# Designing a minibinder against a DUF1330 domain-containing protein

Target, a DUF1330 domain-containing protein from Rhodobacterales: MEDEFGQSFVNSPPFHRDGPKRGYWVISIRILDEARYFTYLEAAIDAIDSLGGRMVIRSPEVIVGVGTPKPRLVVVEFGSLADAQKAFEDIAQQTAMLLYEGIAEYDLAIVEGYDDFG

Starting binder, 72 residues long: NKEEELEKLIRKFENIAEFYAESLESIVEKHENEGMSDEEFEESLEKLGKSFLEYKEKIVKKFEEVLKREEQ

In silico complex, binder last:
């Protein structure tokens, strides 16, 4: 692969993608009660599957560059921001219970991918 | 179709089994390095094992149900 060997790797703008921008859950987690978190994970996997999501980063360990990030990072990709939002609606109540009952400390952000479709 | 359903069940089980293994490691680390008592350690392992066993039974039942269907 490569780059400057007879193919501009893309011609360039190499970072444009065709098609609609993807949606993402970006999640950082500290699990406090693994057994109770288990039920939430089952529901989250069902929500991801129902809208064609896929886990693109799943890290049980985070290498700290600076600061104090939580010890687990997960990123889930969906076909669109709307899909990511809808999938979260399916588990929002369970997510609230995790925080209320001290089962996990976590942040979940729902964001759109960085692409230019024209 | 039946094959796609079975593949989804297998993938789901694999994801949950990975979480179980990671959770065992986390509980061991808490016991070794973060002050979890012996009693808390045994209770945590027992609760986690029970949760995984219940999930496994659910998945096996679903797998058996898919296998029993007539093929189309």
């Amino acid at each position: 692969m490569e780059d400057e060997f007879g193919q501009s790797f893309v011609n360039s703008p190499p970072f444009h993608r065709d098609g609609p921008k993807r949606g993402y859950w970006v999640i950082s987690i500290r699990i406090l009660d693994e057994a109770r978190y288990f039920t939430y994970l089952e529901a989250a996997i069902d929500a991801i599957d129902s809208l064609g999501g896929r886990m693109v980063i799943r890290s049980p360990e985070v290498i700290v560059g600076v600061g104090t990030p939580k010890p687990r990072l997960v990123v889930v990709e969906f076909g669109s921001l709307a899909d990511a939002q809808k999938a979260f609606e399916d588990i929002a109540q369970q997510t609230a219970m995790l925080l209320y009952e001290g089962i996990a400390e976590y942040d979940l952000a729902i964001v759109e991918g960085y692409d230019d479709f024209g | 179709n039946k094959e796609e359903e079975l593949e989804k069940l297998i993938r789901k089980f694999e994801n949950i089994a990975e979480f179980y293994a990671e959770s065992l490691e986390s509980i061991v680390e808490k016991h070794e390095n973060e002050g979890m008592s012996d009693e808390e350690f045994e209770e945590s392992l027992e609760k986690l094992g029970k949760s995984f066993l219940e999930y496994k039974e659910k998945i096996v039942k679903k797998f058996e149900e898919v296998l029993k269907r007539e093929e189309q």

The target site is mostly helical. Tyr37, Phe38, Leu41 and Ile45 form a hydrophobic surface beside the acidic Glu34, Glu42, Asp46 and Asp49, while nearby strands supply Ile31, Met55, Arg58 and Arg72. The binder meets this site with two helices: helix 1 runs along it, and helix 2 lies against target Phe38 and Glu42.

All structures and effects on binding described here are computed predictions, not laboratory measurements. Each variant is made from, and compared with, the baseline, meaning the best design so far. Replacements are always in the binder.

## 1. Lys30→Val

Is the Lys30→Val variant predicted to bind better than the baseline, worse, or the same?

Worse. Lys30, on binder helix 1, forms a salt bridge with target Glu34. Valine is short and uncharged, and the variant has no reliable modelled position on the target. The missing charge pair is the likely cause, and Lys30 stays.

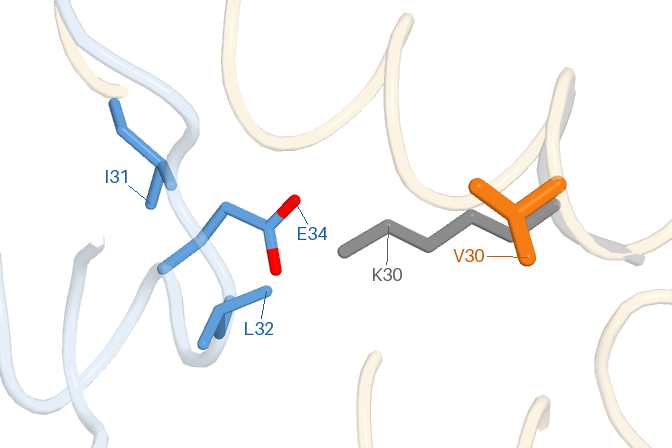
Lys30→Val is overlaid on the baseline pose, with the old side chain gray, the new one orange, and target Ile31, Leu32 and Glu34 blue. Here and below, any dashes link polar atoms that lie close in one sampled model; the description keeps to bonds found in a majority of the models.

## 2. Ser51→Asn

Does the Ser51→Asn variant lose predicted affinity for the target?

No, it is predicted to gain affinity. Ser51, on binder helix 2, rests against target Phe38. Asparagine keeps that contact and adds a hydrogen bond to the backbone of target Ala35, so the longer reach of its amide plausibly explains the gain.

Elsewhere, binder Lys12 gains a salt bridge with target Asp49, and binder Ile27 meets target Glu34 as binder Leu48 leaves it. This variant becomes the baseline.

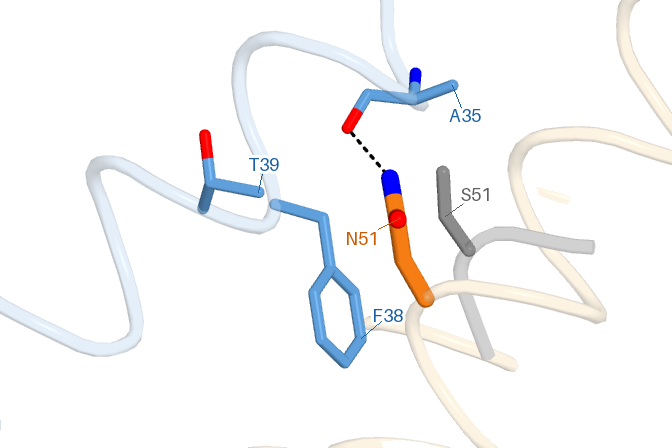
Ser51→Asn is shown beside target Ala35, Phe38 and Thr39.

## 3. Glu42→Lys

Is the Glu42→Lys version expected to be a better binder than the baseline?

No, it is expected to be a far poorer one. The binder's own Glu42, on helix 2, makes no lasting contact with the target, yet with lysine there the modelled complex becomes uncertain. The contacts do not explain this result, and the glutamate is kept.

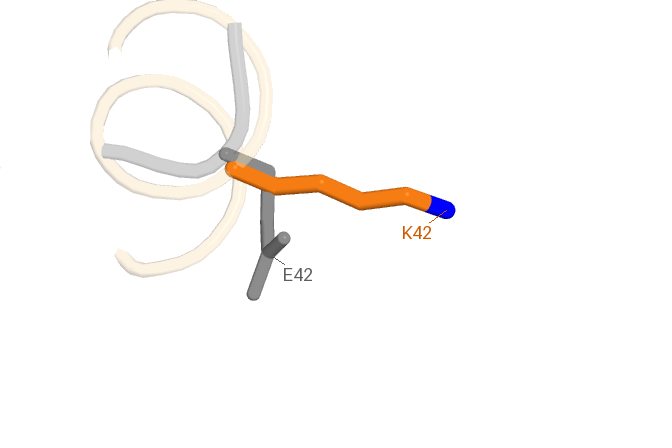
Glu42→Lys is overlaid on the baseline pose, with no target residue near enough to draw.

## 4. Lys8→Asp, Ile27→Val and Asn51→Gly

Are Lys8→Asp, Ile27→Val and Asn51→Gly together positive, negative or null for predicted affinity?

Strongly negative, most likely. On binder helix 1, Lys8 touches target Asp49, whereas the like-charged aspartate finds no steady partner. Ile27 lies against target Glu34, which the shorter valine only grazes. On helix 2, glycine gives up the hydrogen bond from Asn51 to target Ala35 and most of the contact with target Phe38.

Glycine also tends to destabilize helices, but no single replacement can be blamed. None is carried forward.

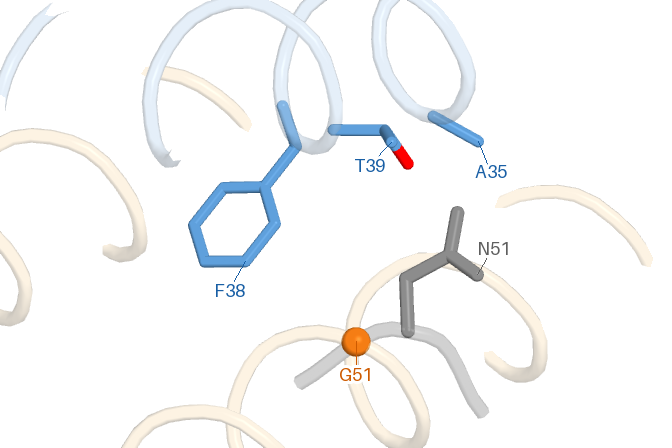
Asn51→Gly is shown with target Ala35, Phe38 and Thr39.

## 5. Lys12→Gln, Glu22→Gln and Leu48→Val

Is the combination of Lys12→Gln, Glu22→Gln and Leu48→Val favorable or unfavorable for predicted binding?

Very unfavorable. On binder helix 1, Lys12 forms salt bridges with target Asp46 and Asp49, and Glu22 with target Arg58 and Arg72. On helix 2, Leu48 sits against target Ala35 and Phe38.

The variant cannot be placed on the target with confidence. Glutamine cannot form salt bridges and valine reaches less far than leucine, so any of the replacements could contribute. The baseline stands.

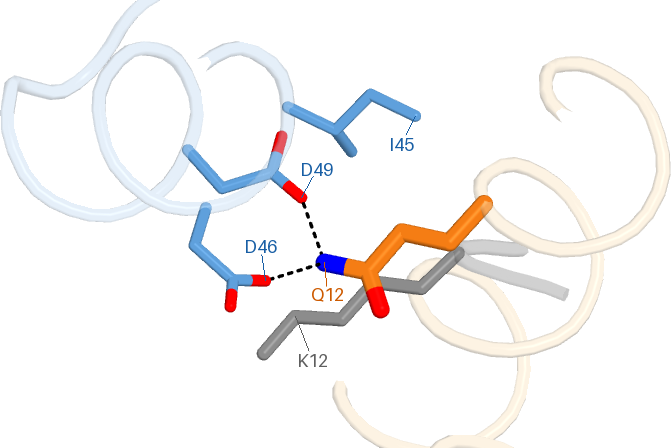
Lys12→Gln is shown near target Ile45, Asp46 and Asp49.

## 6. Lys12→Ile

Does Lys12→Ile make predicted binding better, worse, or the same?

Far worse. Binder Lys12 lies against target Ile45 while its charged tip pairs with target Asp46 and Asp49. Isoleucine offers only hydrocarbon, and no dependable bound arrangement emerges. This suggests that the acidic end of the site calls for a positive charge, and Lys12 is retained.

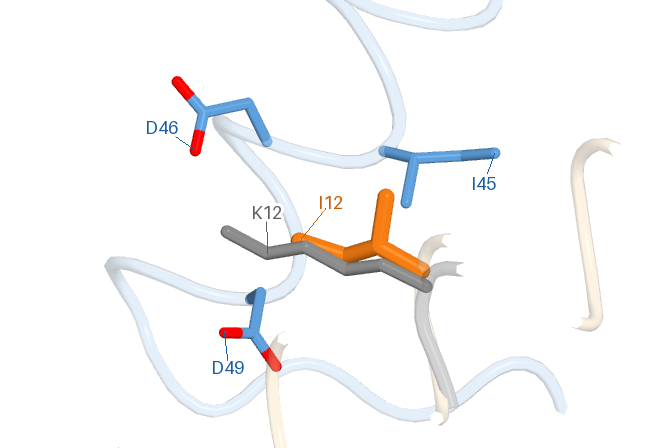
Lys12→Ile is shown with target Ile45, Asp46 and Asp49.

## 7. Ser23→Arg

Is the Ser23→Arg variant predicted to lose affinity?

Yes, the predicted loss is large. Ser23, on binder helix 1, sits against target Glu34. Arginine might seem a natural partner for that acid, but it leaves the binder's placement in doubt. There may be too little room for so long a side chain, and serine stays.

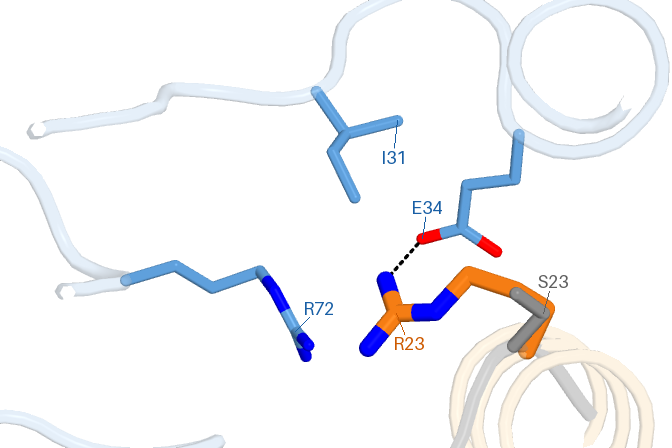
Ser23→Arg is shown among target Ile31, Glu34 and Arg72.

## 8. Phe19→Lys

Is the Phe19→Lys version modelled as a better binder than the baseline?

No, as a much poorer one. Phe19, on binder helix 1, nestles among target Ile31, Tyr37, Phe38, Leu41 and Arg72. With lysine, no convincing complex is predicted. The replacement probably fails because it removes a broad nonpolar ring and puts a positive charge in a hydrophobic pocket edged by arginine. Phe19 remains.

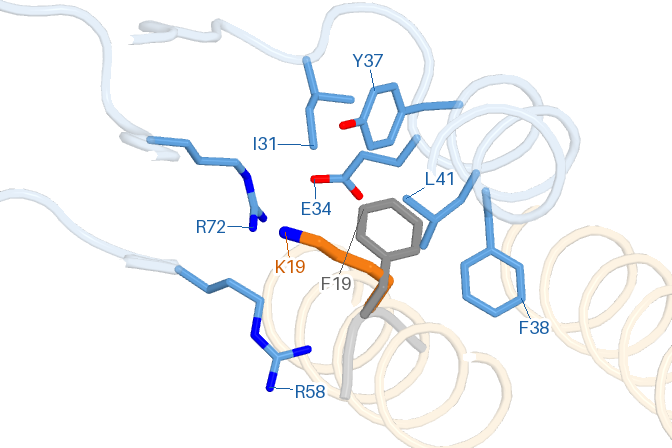
Phe19→Lys is shown with target residues including Ile31, Tyr37, Phe38, Leu41 and Arg72.

## 9. Ile16→Met

Would you rate Ile16→Met as positive, negative or null for predicted affinity?

Positive, most likely. Ile16, on binder helix 1, contacts target Phe38, Leu41 and Ile45. Methionine keeps these partners and also reaches target Glu42. Its longer, unbranched side chain may follow this surface more closely while staying hydrophobic. Met16 joins the baseline.

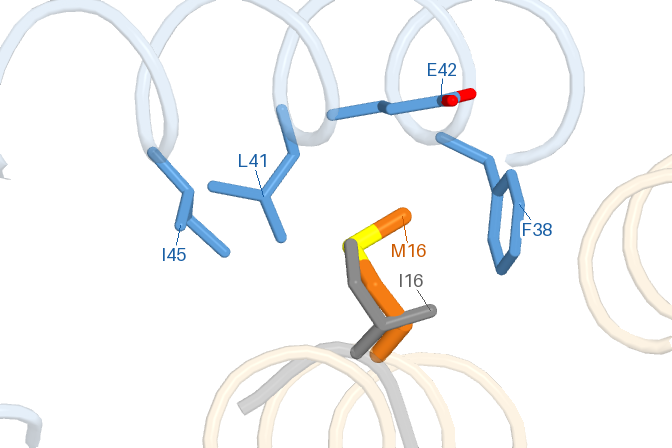
Ile16→Met is shown against target Phe38, Leu41, Glu42 and Ile45.

## 10. Ser23→Glu

Is Ser23→Glu favorable or unfavorable for computed binding?

Strongly unfavorable. Where binder Ser23 touches target Glu34, the replacement would set one acid beside another, and the modelled binder finds no clear position. Repulsion may contribute, but arginine also fares badly here, so a need for a small, uncharged residue fits both results better. The baseline keeps serine.

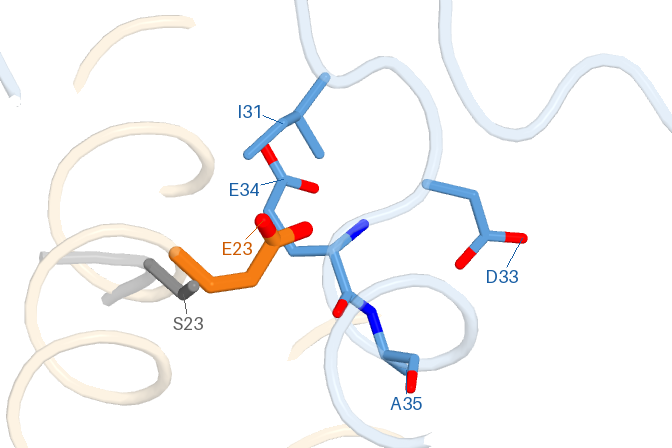
Ser23→Glu is overlaid on the baseline pose near target Ile31, Asp33, Glu34 and Ala35.

## 11. Phe19→Met

Is the Phe19→Met variant expected to bind better than the baseline, worse, or the same?

Far worse. Methionine still touches target Leu41 and reaches target Ile45 and Arg58, but loses the ring's contacts with target Ile31, Tyr37, Phe38 and Arg72.

Other contacts shift too. Binder Tyr20 gains contact with target Phe38, but binder Met16 leaves target Leu41, binder Ser23 leaves target Glu34, and binder Lys30 loses its hydrogen bond to the backbone of target Leu32. Hydrophobicity alone seems insufficient without the ring's shape, and Phe19 is kept.

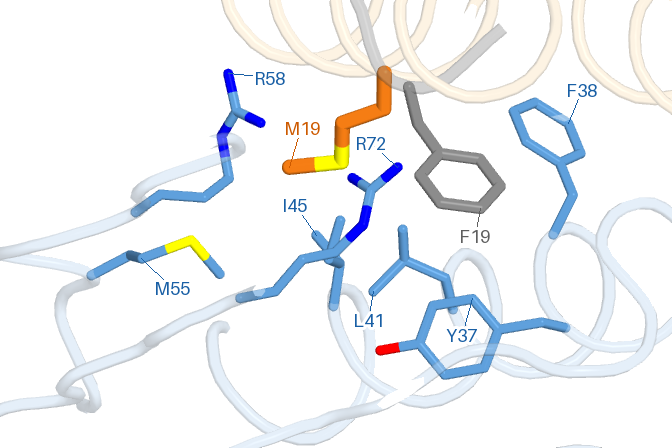
Phe19→Met is shown with target residues including Tyr37, Phe38, Leu41, Ile45 and Arg58.

## 12. Asn15→Tyr

Does the Asn15→Tyr variant lose predicted affinity?

No, predicted affinity is roughly preserved. Asn15, on binder helix 1, touches target Ile45, and tyrosine extends that contact to target Leu41, Met55 and Arg58. The wider reach brings no clear benefit, perhaps because accommodating the bulky ring has its own cost. The baseline is unchanged.

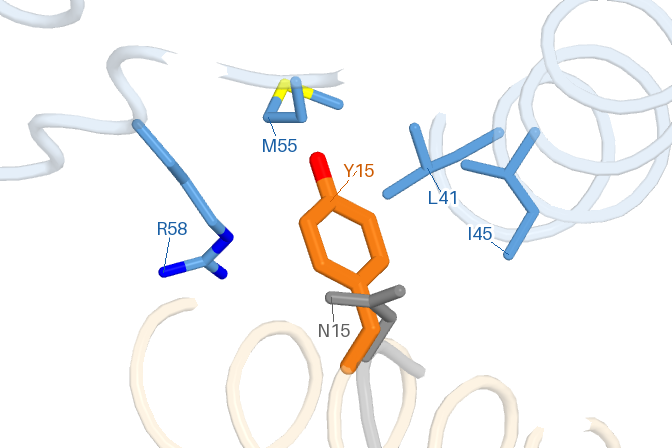
Asn15→Tyr is shown beside target Leu41, Ile45, Met55 and Arg58.

## 13. Lys12→Tyr

Is the Lys12→Tyr version predicted to be a better binder than the baseline?

No, it is predicted to be far poorer. Tyrosine could in principle cover target Ile45, but it cannot reproduce the lysine's salt bridges with target Asp46 and Asp49, and the modelled complex is unreliable. As with isoleucine, the missing charge is the likeliest reason. Binder Lys12 stays.

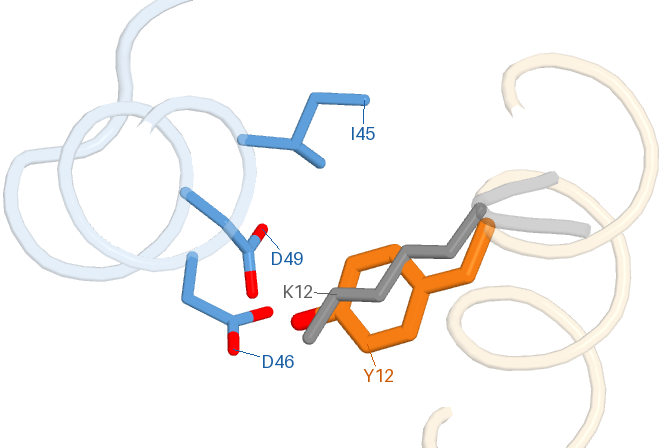
Lys12→Tyr is overlaid on the baseline pose beside target Ile45, Asp46 and Asp49.

## 14. Lys47→Val

Is Lys47→Val positive, negative or null for computed affinity?

Null, most likely. Lys47, on binder helix 2, rests against target Ala35, and valine does the same. Binder Phe19 also picks up a contact with target Glu34. Either side chain apparently supplies enough hydrocarbon for the small alanine, and the replacement is not carried forward.

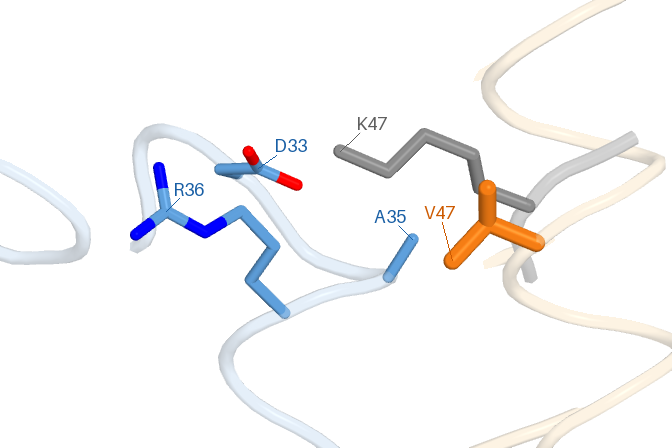
Lys47→Val is shown near target Asp33, Ala35 and Arg36.

## 15. Met16→Leu, Phe52→Ser and Tyr55→Asn

Are Met16→Leu, Phe52→Ser and Tyr55→Asn together favorable or unfavorable for predicted binding?

Highly unfavorable. Binder Met16 on helix 1, with Phe52 and Tyr55 on helix 2, gathers around target Phe38, and Met16 and Tyr55 also touch target Glu42. The variant yields no trustworthy bound structure.

Trading aromatic rings for small polar groups may uncover target Phe38 and loosen the binder's own core, though the leucine's effect cannot be separated out. All three replacements are dropped.

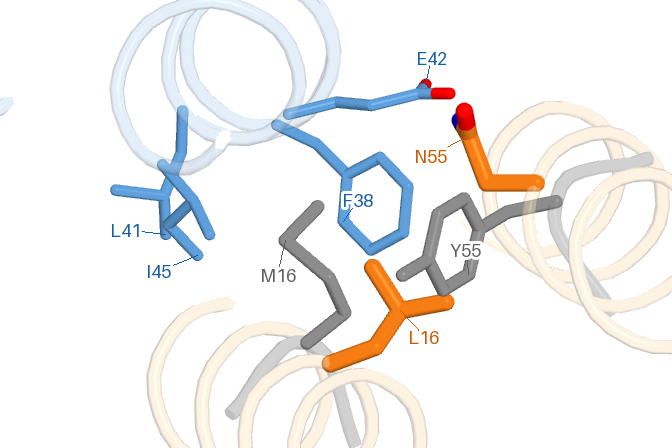
Met16→Leu and Tyr55→Asn are overlaid on the baseline pose with target Phe38, Leu41, Glu42 and Ile45.

## 16. Asn15→Ile

Does Asn15→Ile leave modelled binding better, worse, or the same?

Better. Like asparagine, isoleucine contacts target Ile45, but it presents a nonpolar surface in place of an amide. Since tyrosine brings no clear gain here, a compact hydrophobic side chain seems the better match.

Binder Lys12 also exchanges its salt bridge with target Asp49 for one with target Glu42, which may contribute. Ile15 enters the baseline.

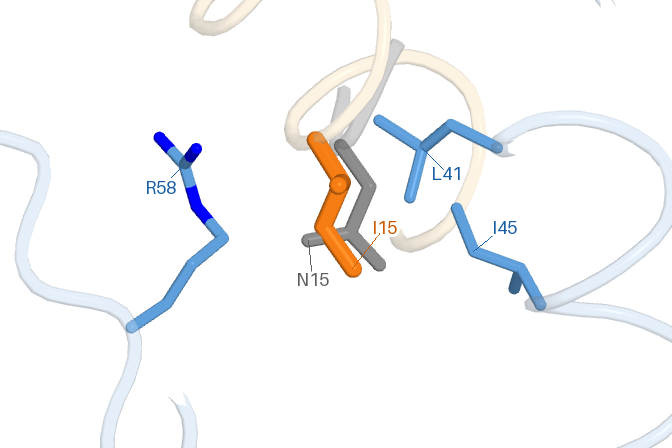
Asn15→Ile is shown with target Leu41, Ile45 and Arg58.

## 17. Tyr55→Phe, Lys58→Arg and Val60→Asp

Does the variant with Tyr55→Phe, Lys58→Arg and Val60→Asp lose predicted affinity?

No, predicted affinity rises. All three positions are on binder helix 2. Phenylalanine keeps the tyrosine's contacts with target Phe38 and Glu42, arginine keeps the lysine's salt bridge with target Glu42, and position 60 has no steady target partner before or after. Elsewhere, binder Lys8 loses a salt bridge with target Asp49.

These contacts do not account for the gain, and no one replacement can take the credit. All three are carried forward.

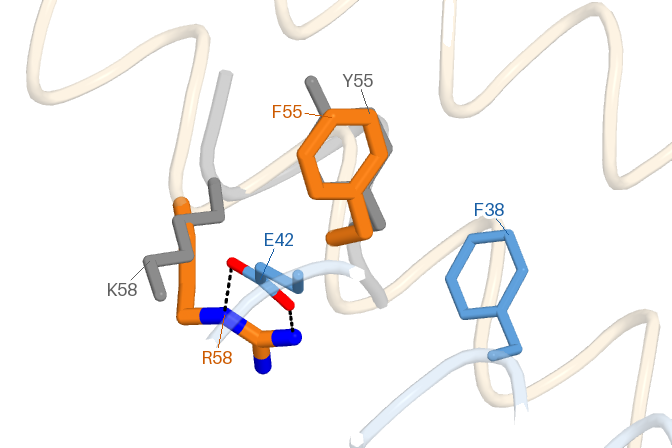
Tyr55→Phe and Lys58→Arg are shown beside target Phe38 and Glu42.

## What this target wants from a binder

The best design overall carries Asn15→Ile, Ile16→Met, Ser51→Asn, Tyr55→Phe, Lys58→Arg and Val60→Asp. Its interface is modelled with confidence, and it is predicted to bind far better than the starting design.

Final binder: NKEEELEKLIRKFEIMAEFYAESLESIVEKHENEGMSDEEFEESLEKLGKNFLEFKERIDKKFEEVLKREEQ

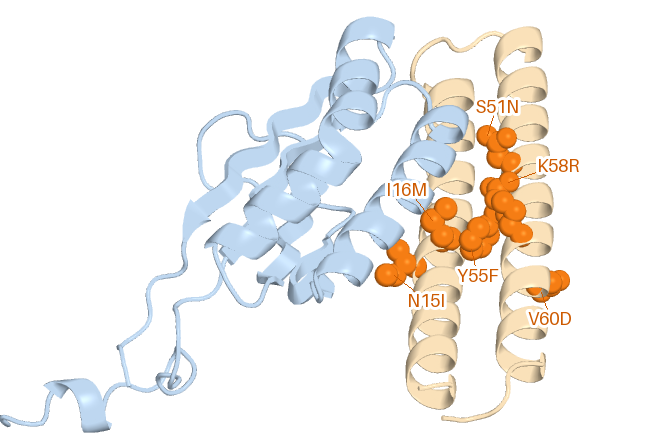
The final complex is shown with the target pale blue, the binder pale orange, and side chains that differ from the start as orange spheres.

The predictions favor a close hydrophobic fit over target Phe38, Leu41 and Ile45. On binder helix 1, that means phenylalanine at 19, flexible methionine at 16 and compact isoleucine at 15. On helix 2, Leu48 and aromatic rings at 52 and 55 surround target Phe38, although these positions are only varied alongside others. Asparagine at 51 adds a hydrogen bond to the target backbone.

Around this center, the predictions favor complementary charges. Binder Lys12 pairs with target Glu42 and Asp46, and binder Lys30 with target Glu34. Binder Glu18 and Glu22 face the target's arginines and binder Arg58 pairs with target Glu42, though none of these three is tested alone. Binder position 47 accepts either lysine or valine.

The predictions argue against removing the positive charge at binder position 12 or 30, giving up the ring at 19, or putting a long, charged side chain in place of Ser23. They also disfavor lysine in place of the binder's Glu42, a reminder that a residue with no steady target contact can still matter.